Scientist: The surface our nanobody covers is a helical face of a tail assembly protein, mixing hydrophobic and charged side chains. Both chains are numbered sequentially, without an antibody numbering scheme.

The target is: MNTFTVNGKEYKAKAFDFNLVCDLEDMGISLEQAGKKPMSMVRAYFGLCAEKGIKFAGKEMEAHIIGGGTFDDIMSAISDEMEKSDFFRSLKKKAETEDAENQTEAK

The starting nanobody is: QVQLVESGGGLVQVGGSLRLSCVVSGSHIGMAILGWYRQAPGKRREMVADINAIGTTNYAGSVKGRFTISRDNAKKTSYLQMNNVKPEDTGVYYCRLEGLRIYWGQGTQVTVSS

Predicted complex (target, then binder):
Amino acid sequence: MNTFTVNGKEYKAKAFDFNLVCDLEDMGISLEQAGKKPMSMVRAYFGLCAEKGIKFAGKEMEAHIIGGGTFDDIMSAISDEMEKSDFFRSLKKKAETEDAENQTEAK
Amino acid sequence: QVQLVESGGGLVQVGGSLRLSCVVSGSHIGMAILGWYRQAPGKRREMVADINAIGTTNYAGSVKGRFTISRDNAKKTSYLQMNNVKPEDTGVYYCRLEGLRIYWGQGTQVTVSS
Repeated sequence: MNTFTVNGKEYKAKAFDFNLVCDLEDMGISLEQAGKKPMSMVRAYFGLCAEKGIKFAGKEMEAHIIGGGTFDDIMSAISDEMEKSDFFRSLKKKAETEDAENQTEAK
Repeated sequence: QVQLVESGGGLVQVGGSLRLSCVVSGSHIGMAILGWYRQAPGKRREMVADINAIGTTNYAGSVKGRFTISRDNAKKTSYLQMNNVKPEDTGVYYCRLEGLRIYWGQGTQVTVSS
């Protein structure tokens, strides 16, 4: 079971399925841009895992860091769930195929 | 203690192919943007290619159709496949990781000879 700790409490990592990706987008997180907004992504993902929203997630992440914690555990959990996800893997394969076709075909 | 180590550089003839690898240690890369930049002597470091978490790629116009970036998250590695190389591709190639911070490798030399 994939878990992570924030502010001394353990949470289950949510799978990167279609609903999670849609929830992140509804919260303003584009997967295209997640790498450019890593703290916002962490807050949104954690809020979904805790089922308590971004205000709670932000306060807990702040307390976690102030208390000497790091981002490493939750970011590891996110990376693991992205790697496990058949849906997310299928998305990546489609994007790679479309990029290759666009490079070789006149539009 | 994040480290990026490039390999695969060297001498390659015009029109030839070369594959660069970048192994990341000390960080998970699932959310990261992985990239390759290059620098010729006396010039600014320029973007060559990058790839985001969902596999979307971007290329400099000068390499589009000839170079391909890819990533293997399980091996924490990015690759740059360089095909049909030209003299202007000569330079030091750096891998780049954009996560909570931006990290650079030490670089690997690519020299295209005629």

Colleague: All structures and binding changes here are computed predictions, unconfirmed by measurement.

Scientist: Is G55W, in CDR2, a stronger or weaker binder than the start?

Colleague: Stronger, as predicted. Gly55 only grazes the target, whereas tryptophan lies against the target's Phe88 and Lys92. The broad ring probably covers exposed nonpolar surface, though nearby hydrogen bonds also rearrange. This becomes the current lead.

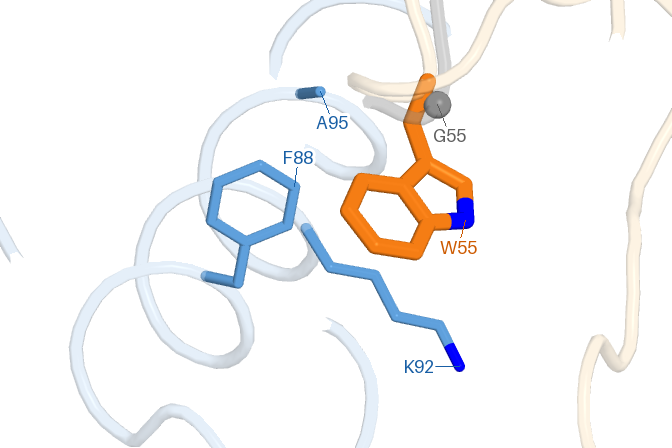
G55W beside the target's Phe88, Lys92 and Ala95, with the old side chain gray, the new one orange and target residues blue. Only one of the repeated predictions is pictured each time, with dashes for its possible hydrogen bonds; the description keeps to bonds found in a majority of the models.

Scientist: G30K, Y59F and L100V, one in each CDR, would together impair recognition. True?

Colleague: True, predicted recognition suffers badly. In the lead, Gly30's backbone hydrogen-bonds to the target's Ser79, Tyr59 bonds to its Asp99 and Gln103, and Leu100 meets its Pro38, Phe71 and Met75. The variant cannot be placed reliably, and no single mutation can be blamed.

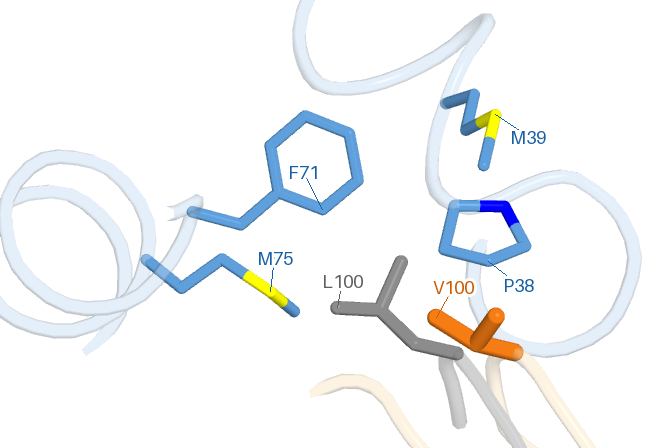
L100V with the target's Pro38, Met39, Phe71 and Met75.

Scientist: Does N52I, in CDR2, undermine what the current lead does well?

Colleague: Yes, severely, by prediction. Asn52 hydrogen-bonds to the backbone of the target's Glu32. Isoleucine's side chain cannot, which may explain why no dependable complex emerges.

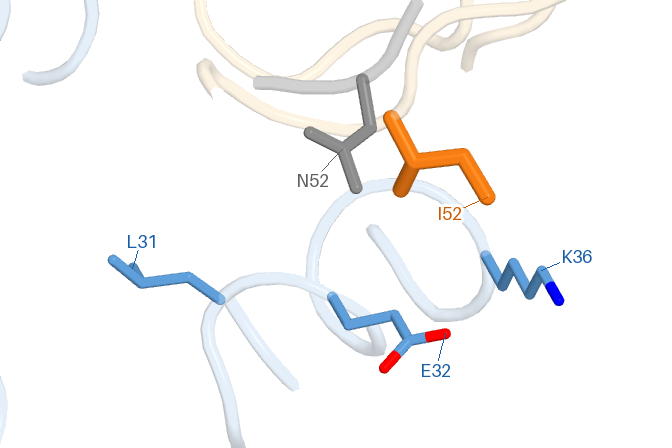
N52I with the target's Leu31, Glu32 and Lys36.

Scientist: Does W55E cost us anything?

Colleague: Yes, predicted binding drops. Glutamate forms a salt bridge with the target's Lys92 but gives up Phe88. An exposed charge pair apparently cannot replace the ring's coverage, so Trp55 stays.

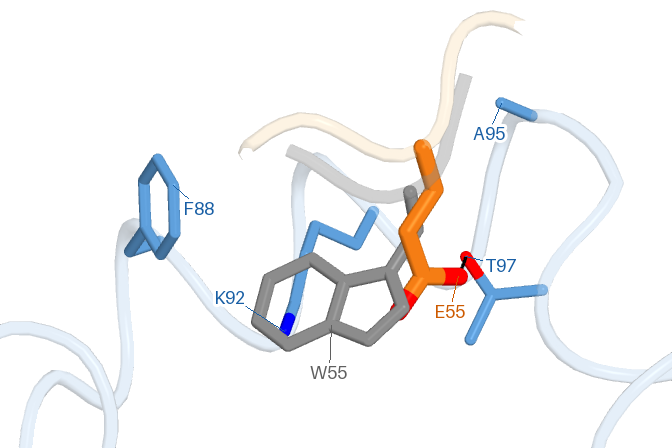
W55E with the target's Phe88, Lys92 and Ala95.

Scientist: How does G30F, in CDR1, compare with the current lead?

Colleague: It probably underperforms. Phenylalanine reaches the target's Met75, Ile78, Ser79 and Met82, but glycine's backbone bond to Ser79 disappears, as do hydrogen bonds from the binder's Asn52 and Thr57. Fitting the ring may shift the whole nanobody.

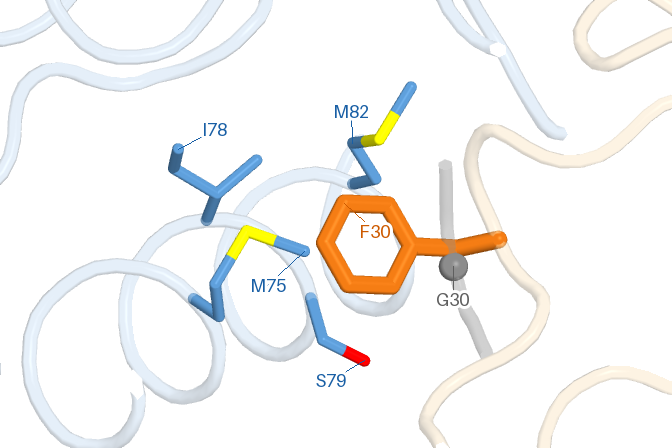
G30F with the target's Met75, Ile78, Ser79 and Met82.

Scientist: Is G99M, in CDR3, a gain or a loss?

Colleague: Seemingly neither; the predictions are level. Gly99 skims the target's Gly35 and Pro38, while methionine reaches its Met75. Contacts elsewhere come and go, perhaps cancelling any benefit. The lead is unchanged.

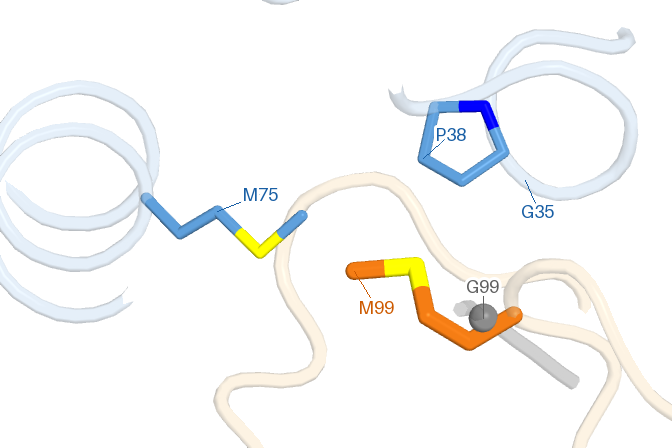
G99M with the target's Gly35, Pro38 and Met75.

Scientist: Is L100F, next door, stronger or weaker?

Colleague: Stronger, in the predictions. Phenylalanine keeps leucine's contacts with the target's Pro38, Phe71 and Met75 and adds Met39. The larger ring seems to fill this hydrophobic patch better, although the binder's Gly30 loses its backbone bond. Phe100 joins Trp55 in the current lead.

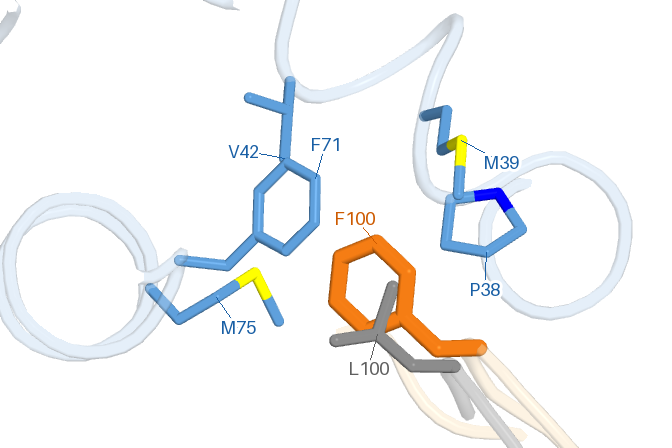
L100F with the target's Pro38, Met39, Phe71 and Met75.

Scientist: Suppose I say E98D, also in CDR3, impairs recognition. True?

Colleague: True, as modelled. Glu98 forms a salt bridge with the target's Lys36, which aspartate only brushes. The charge is the same, so the shorter reach is the likely problem.

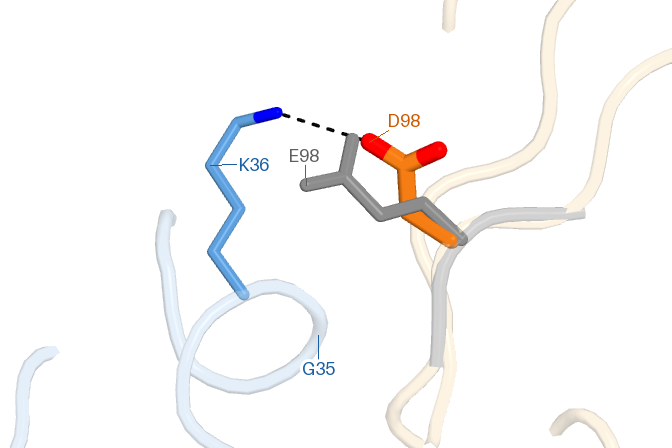
E98D with the target's Gly35 and Lys36.

Scientist: Does G30L undermine the current lead?

Colleague: Yes, the predicted loss is large. Leucine rests on the target's Ser79 and Met82, which glycine hardly reaches, while the binder's Met31 loses the target's Pro38. Disturbing that neighbour may matter, but the contacts don't explain so steep a fall.

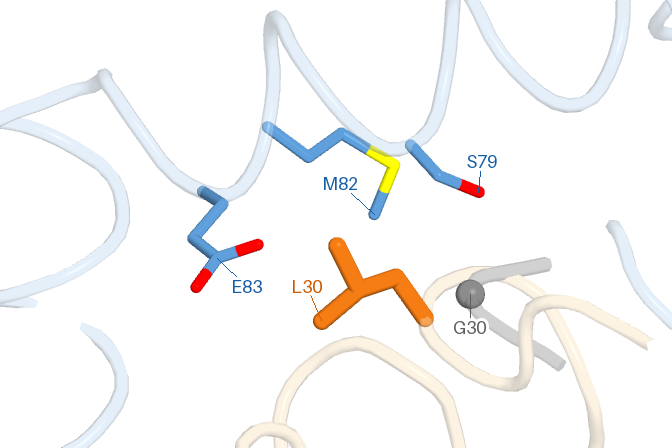
G30L with the target's Ser79, Met82 and Glu83.

Scientist: Do N52S, Y59P and F100N together cost any binding?

Colleague: Yes, a great deal is expected to go. They replace the binder's partners for the target's Glu32 backbone, Asp99 and the Phe71 patch, and no trustworthy arrangement remains. Each could hurt, but their shares are inseparable.

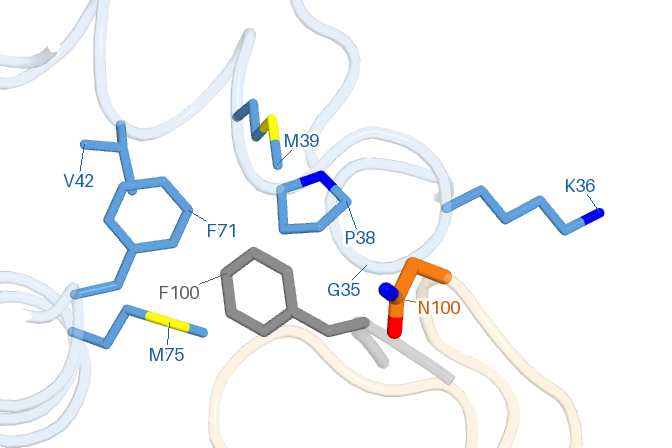
F100N with the target's Pro38, Met39, Phe71 and Met75.

Scientist: Evaluate Y59F alone, at the end of CDR2.

Colleague: It probably underperforms the current lead. Tyr59 touches and hydrogen-bonds to the target's Asp99, whereas phenylalanine keeps no lasting contact. Only the hydroxyl differs, so it likely holds the ring there.

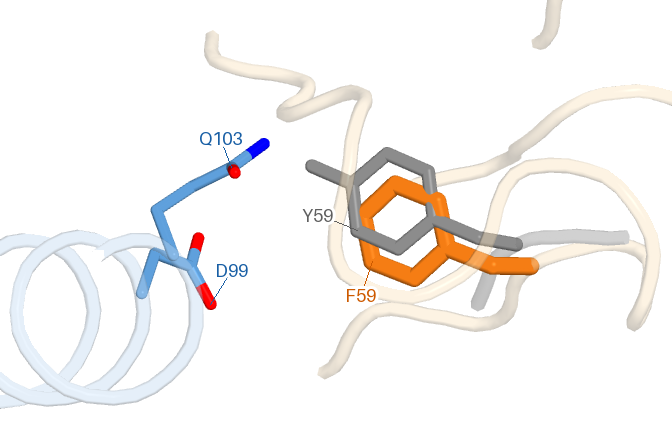
Y59F with the target's Asp99 and Gln103.

Scientist: Are W55I, T56Q and Y59E, all in CDR2, a gain or a loss?

Colleague: Seemingly a heavy loss in predicted binding. Ile55 meets the target's Lys92 and Ala95 but abandons Phe88. Gln56 lies closer against the target's Glu32 than threonine does. Glu59 loses Asp99, possibly through charge repulsion, and framework backbone bonds to the target's Gln103 vanish. No one mutation is isolated.

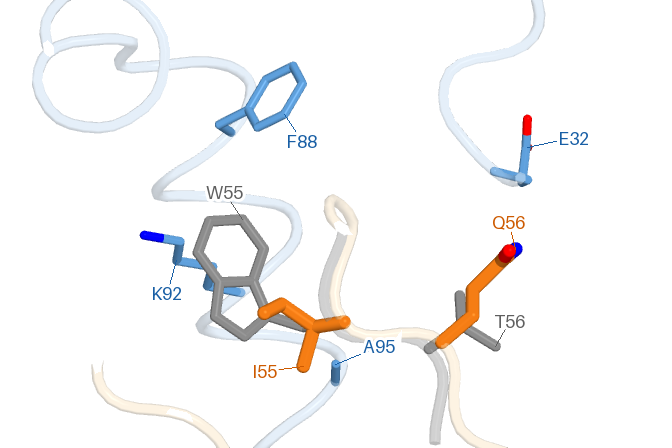
W55I and T56Q with the target's Glu32, Phe88, Lys92 and Ala95.

Scientist: Does A53L, in CDR2, make a stronger or weaker binder?

Colleague: A stronger one, as computed. Alanine scarcely reaches the target; leucine settles against its Leu31 and Ala34, plausibly filling a nonpolar gap. The binder's Asn52 and Thr56 also regain hydrogen bonds to the target's Glu32. Leu53 carries forward.

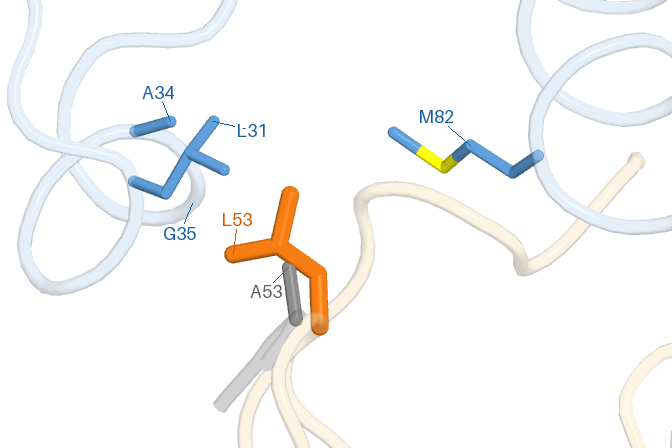
A53L with the target's Leu31, Ala34, Gly35 and Met82.

Scientist: G30Y, G99L and R101S together would impair recognition. True?

Colleague: Not true; predicted recognition improves. Gly30 offers a backbone bond to the target's Ser79, whereas tyrosine spans Ser79, Met82 and Glu83 and hydrogen-bonds to Glu83. In CDR3, Leu99 reaches the target's Met75, and neither arginine nor serine at 101 holds a contact. Tyrosine's mix of ring and hydroxyl may suit its site, but credit belongs to the set. All three enter the current lead.

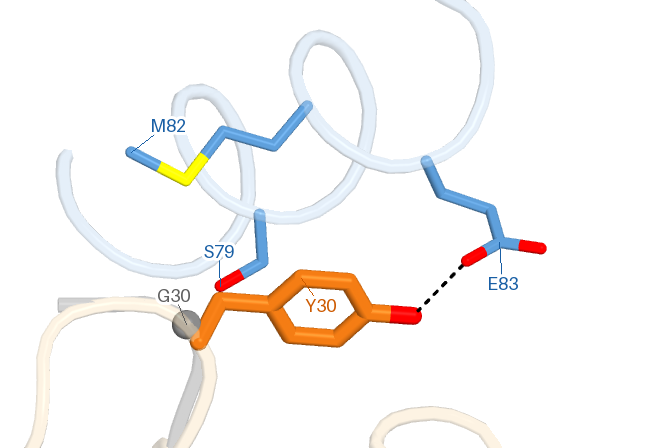
G30Y with the target's Ser79, Met82 and Glu83.

Scientist: Do L53S, W55Y and T57L undermine that lead?

Colleague: Yes, the predictions say so. Ser53 gives up close contact with the target's Ala34, Tyr55 keeps Lys92 but loses Phe88, and Leu57 lacks threonine's hydrogen bond to the target's Asp99. Any of these losses could contribute.

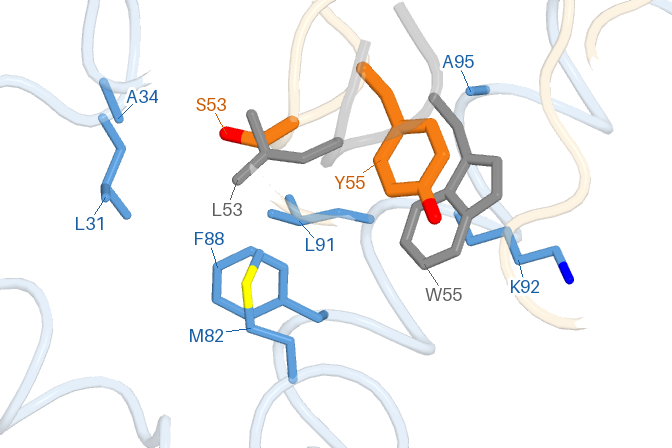
W55Y and L53S with the target's Leu31, Ala34, Phe88 and Lys92.

Scientist: Does I33L, in CDR1, cost anything?

Colleague: Yes, predicted binding falls sharply. Isoleucine fits against the target's Gly35 and Lys36; leucine keeps only Lys36. Branching near the backbone may suit this spot, though the contacts hardly account for the size of the drop.

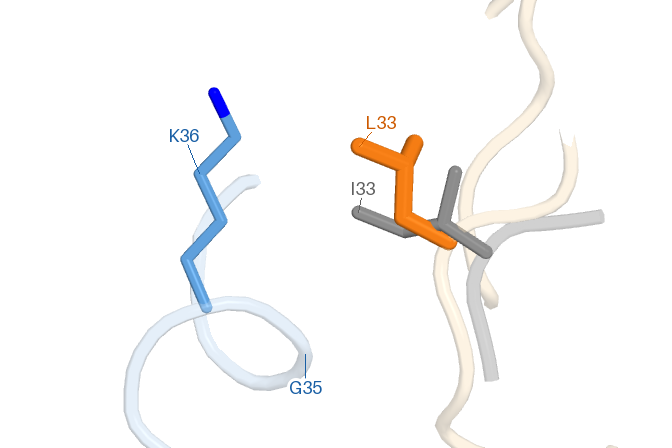
I33L with the target's Gly35 and Lys36.

Scientist: How does Y30K measure up against the current lead?

Colleague: It probably underperforms by a wide margin. Lysine keeps the target's Ser79 and forms a salt bridge with Glu83, but loses Met82. Since phenylalanine and leucine reach Met82 and still fare poorly, this site may need both nonpolar contact and a polar tip.

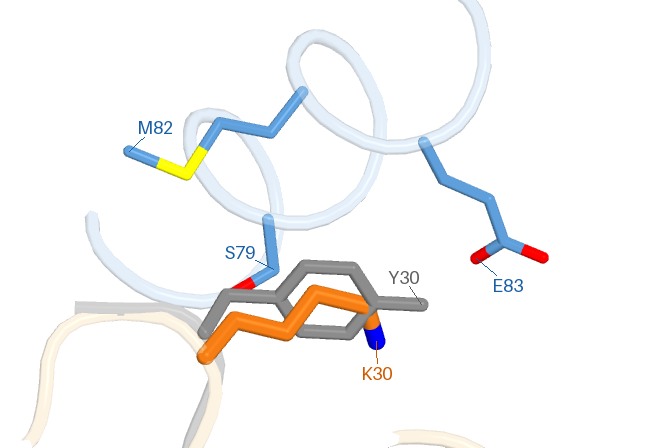
Y30K with the target's Ser79, Met82 and Glu83.

Scientist: Which design is best overall?

Colleague: The one carrying G30Y, A53L, G55W, G99L, L100F and R101S. It is predicted to bind far better than the start, with a confidently modelled interface.

Its sequence is: QVQLVESGGGLVQVGGSLRLSCVVSGSHIYMAILGWYRQAPGKRREMVADINLIWTTNYAGSVKGRFTISRDNAKKTSYLQMNNVKPEDTGVYYCRLELFSIYWGQGTQVTVSS

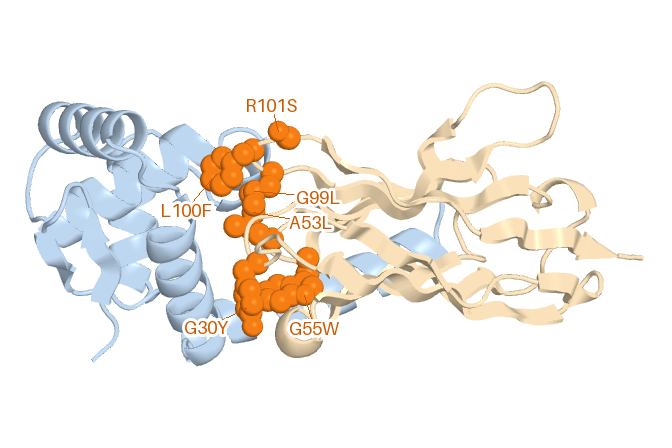
The final complex, with the target pale blue, the binder pale orange and side chains that differ from the start as orange spheres.

Scientist: So what does this target want from a binder?

Colleague: The predictions favor large nonpolar side chains on its hydrophobic patches: the binder's Phe100 against the target's Pro38, Met39, Phe71 and Met75, Trp55 against Phe88 and Lys92, and Leu53 by Ala34. The binder's Met31 and Ile54 add nonpolar contact, though neither is varied, and position 33 prefers isoleucine to leucine.

Around these, they favor polar groups with enough reach: the binder's Glu98 for the target's Lys36, Tyr59 for Asp99 and Gln103, and Asn52 near Glu32. Tyrosine looks best at binder position 30, though it is only introduced with other mutations.

They argue against trading an aromatic ring for a salt bridge at 30 or 55, putting purely hydrophobic side chains at 30 or 52, shortening Glu98, or removing Tyr59's hydroxyl.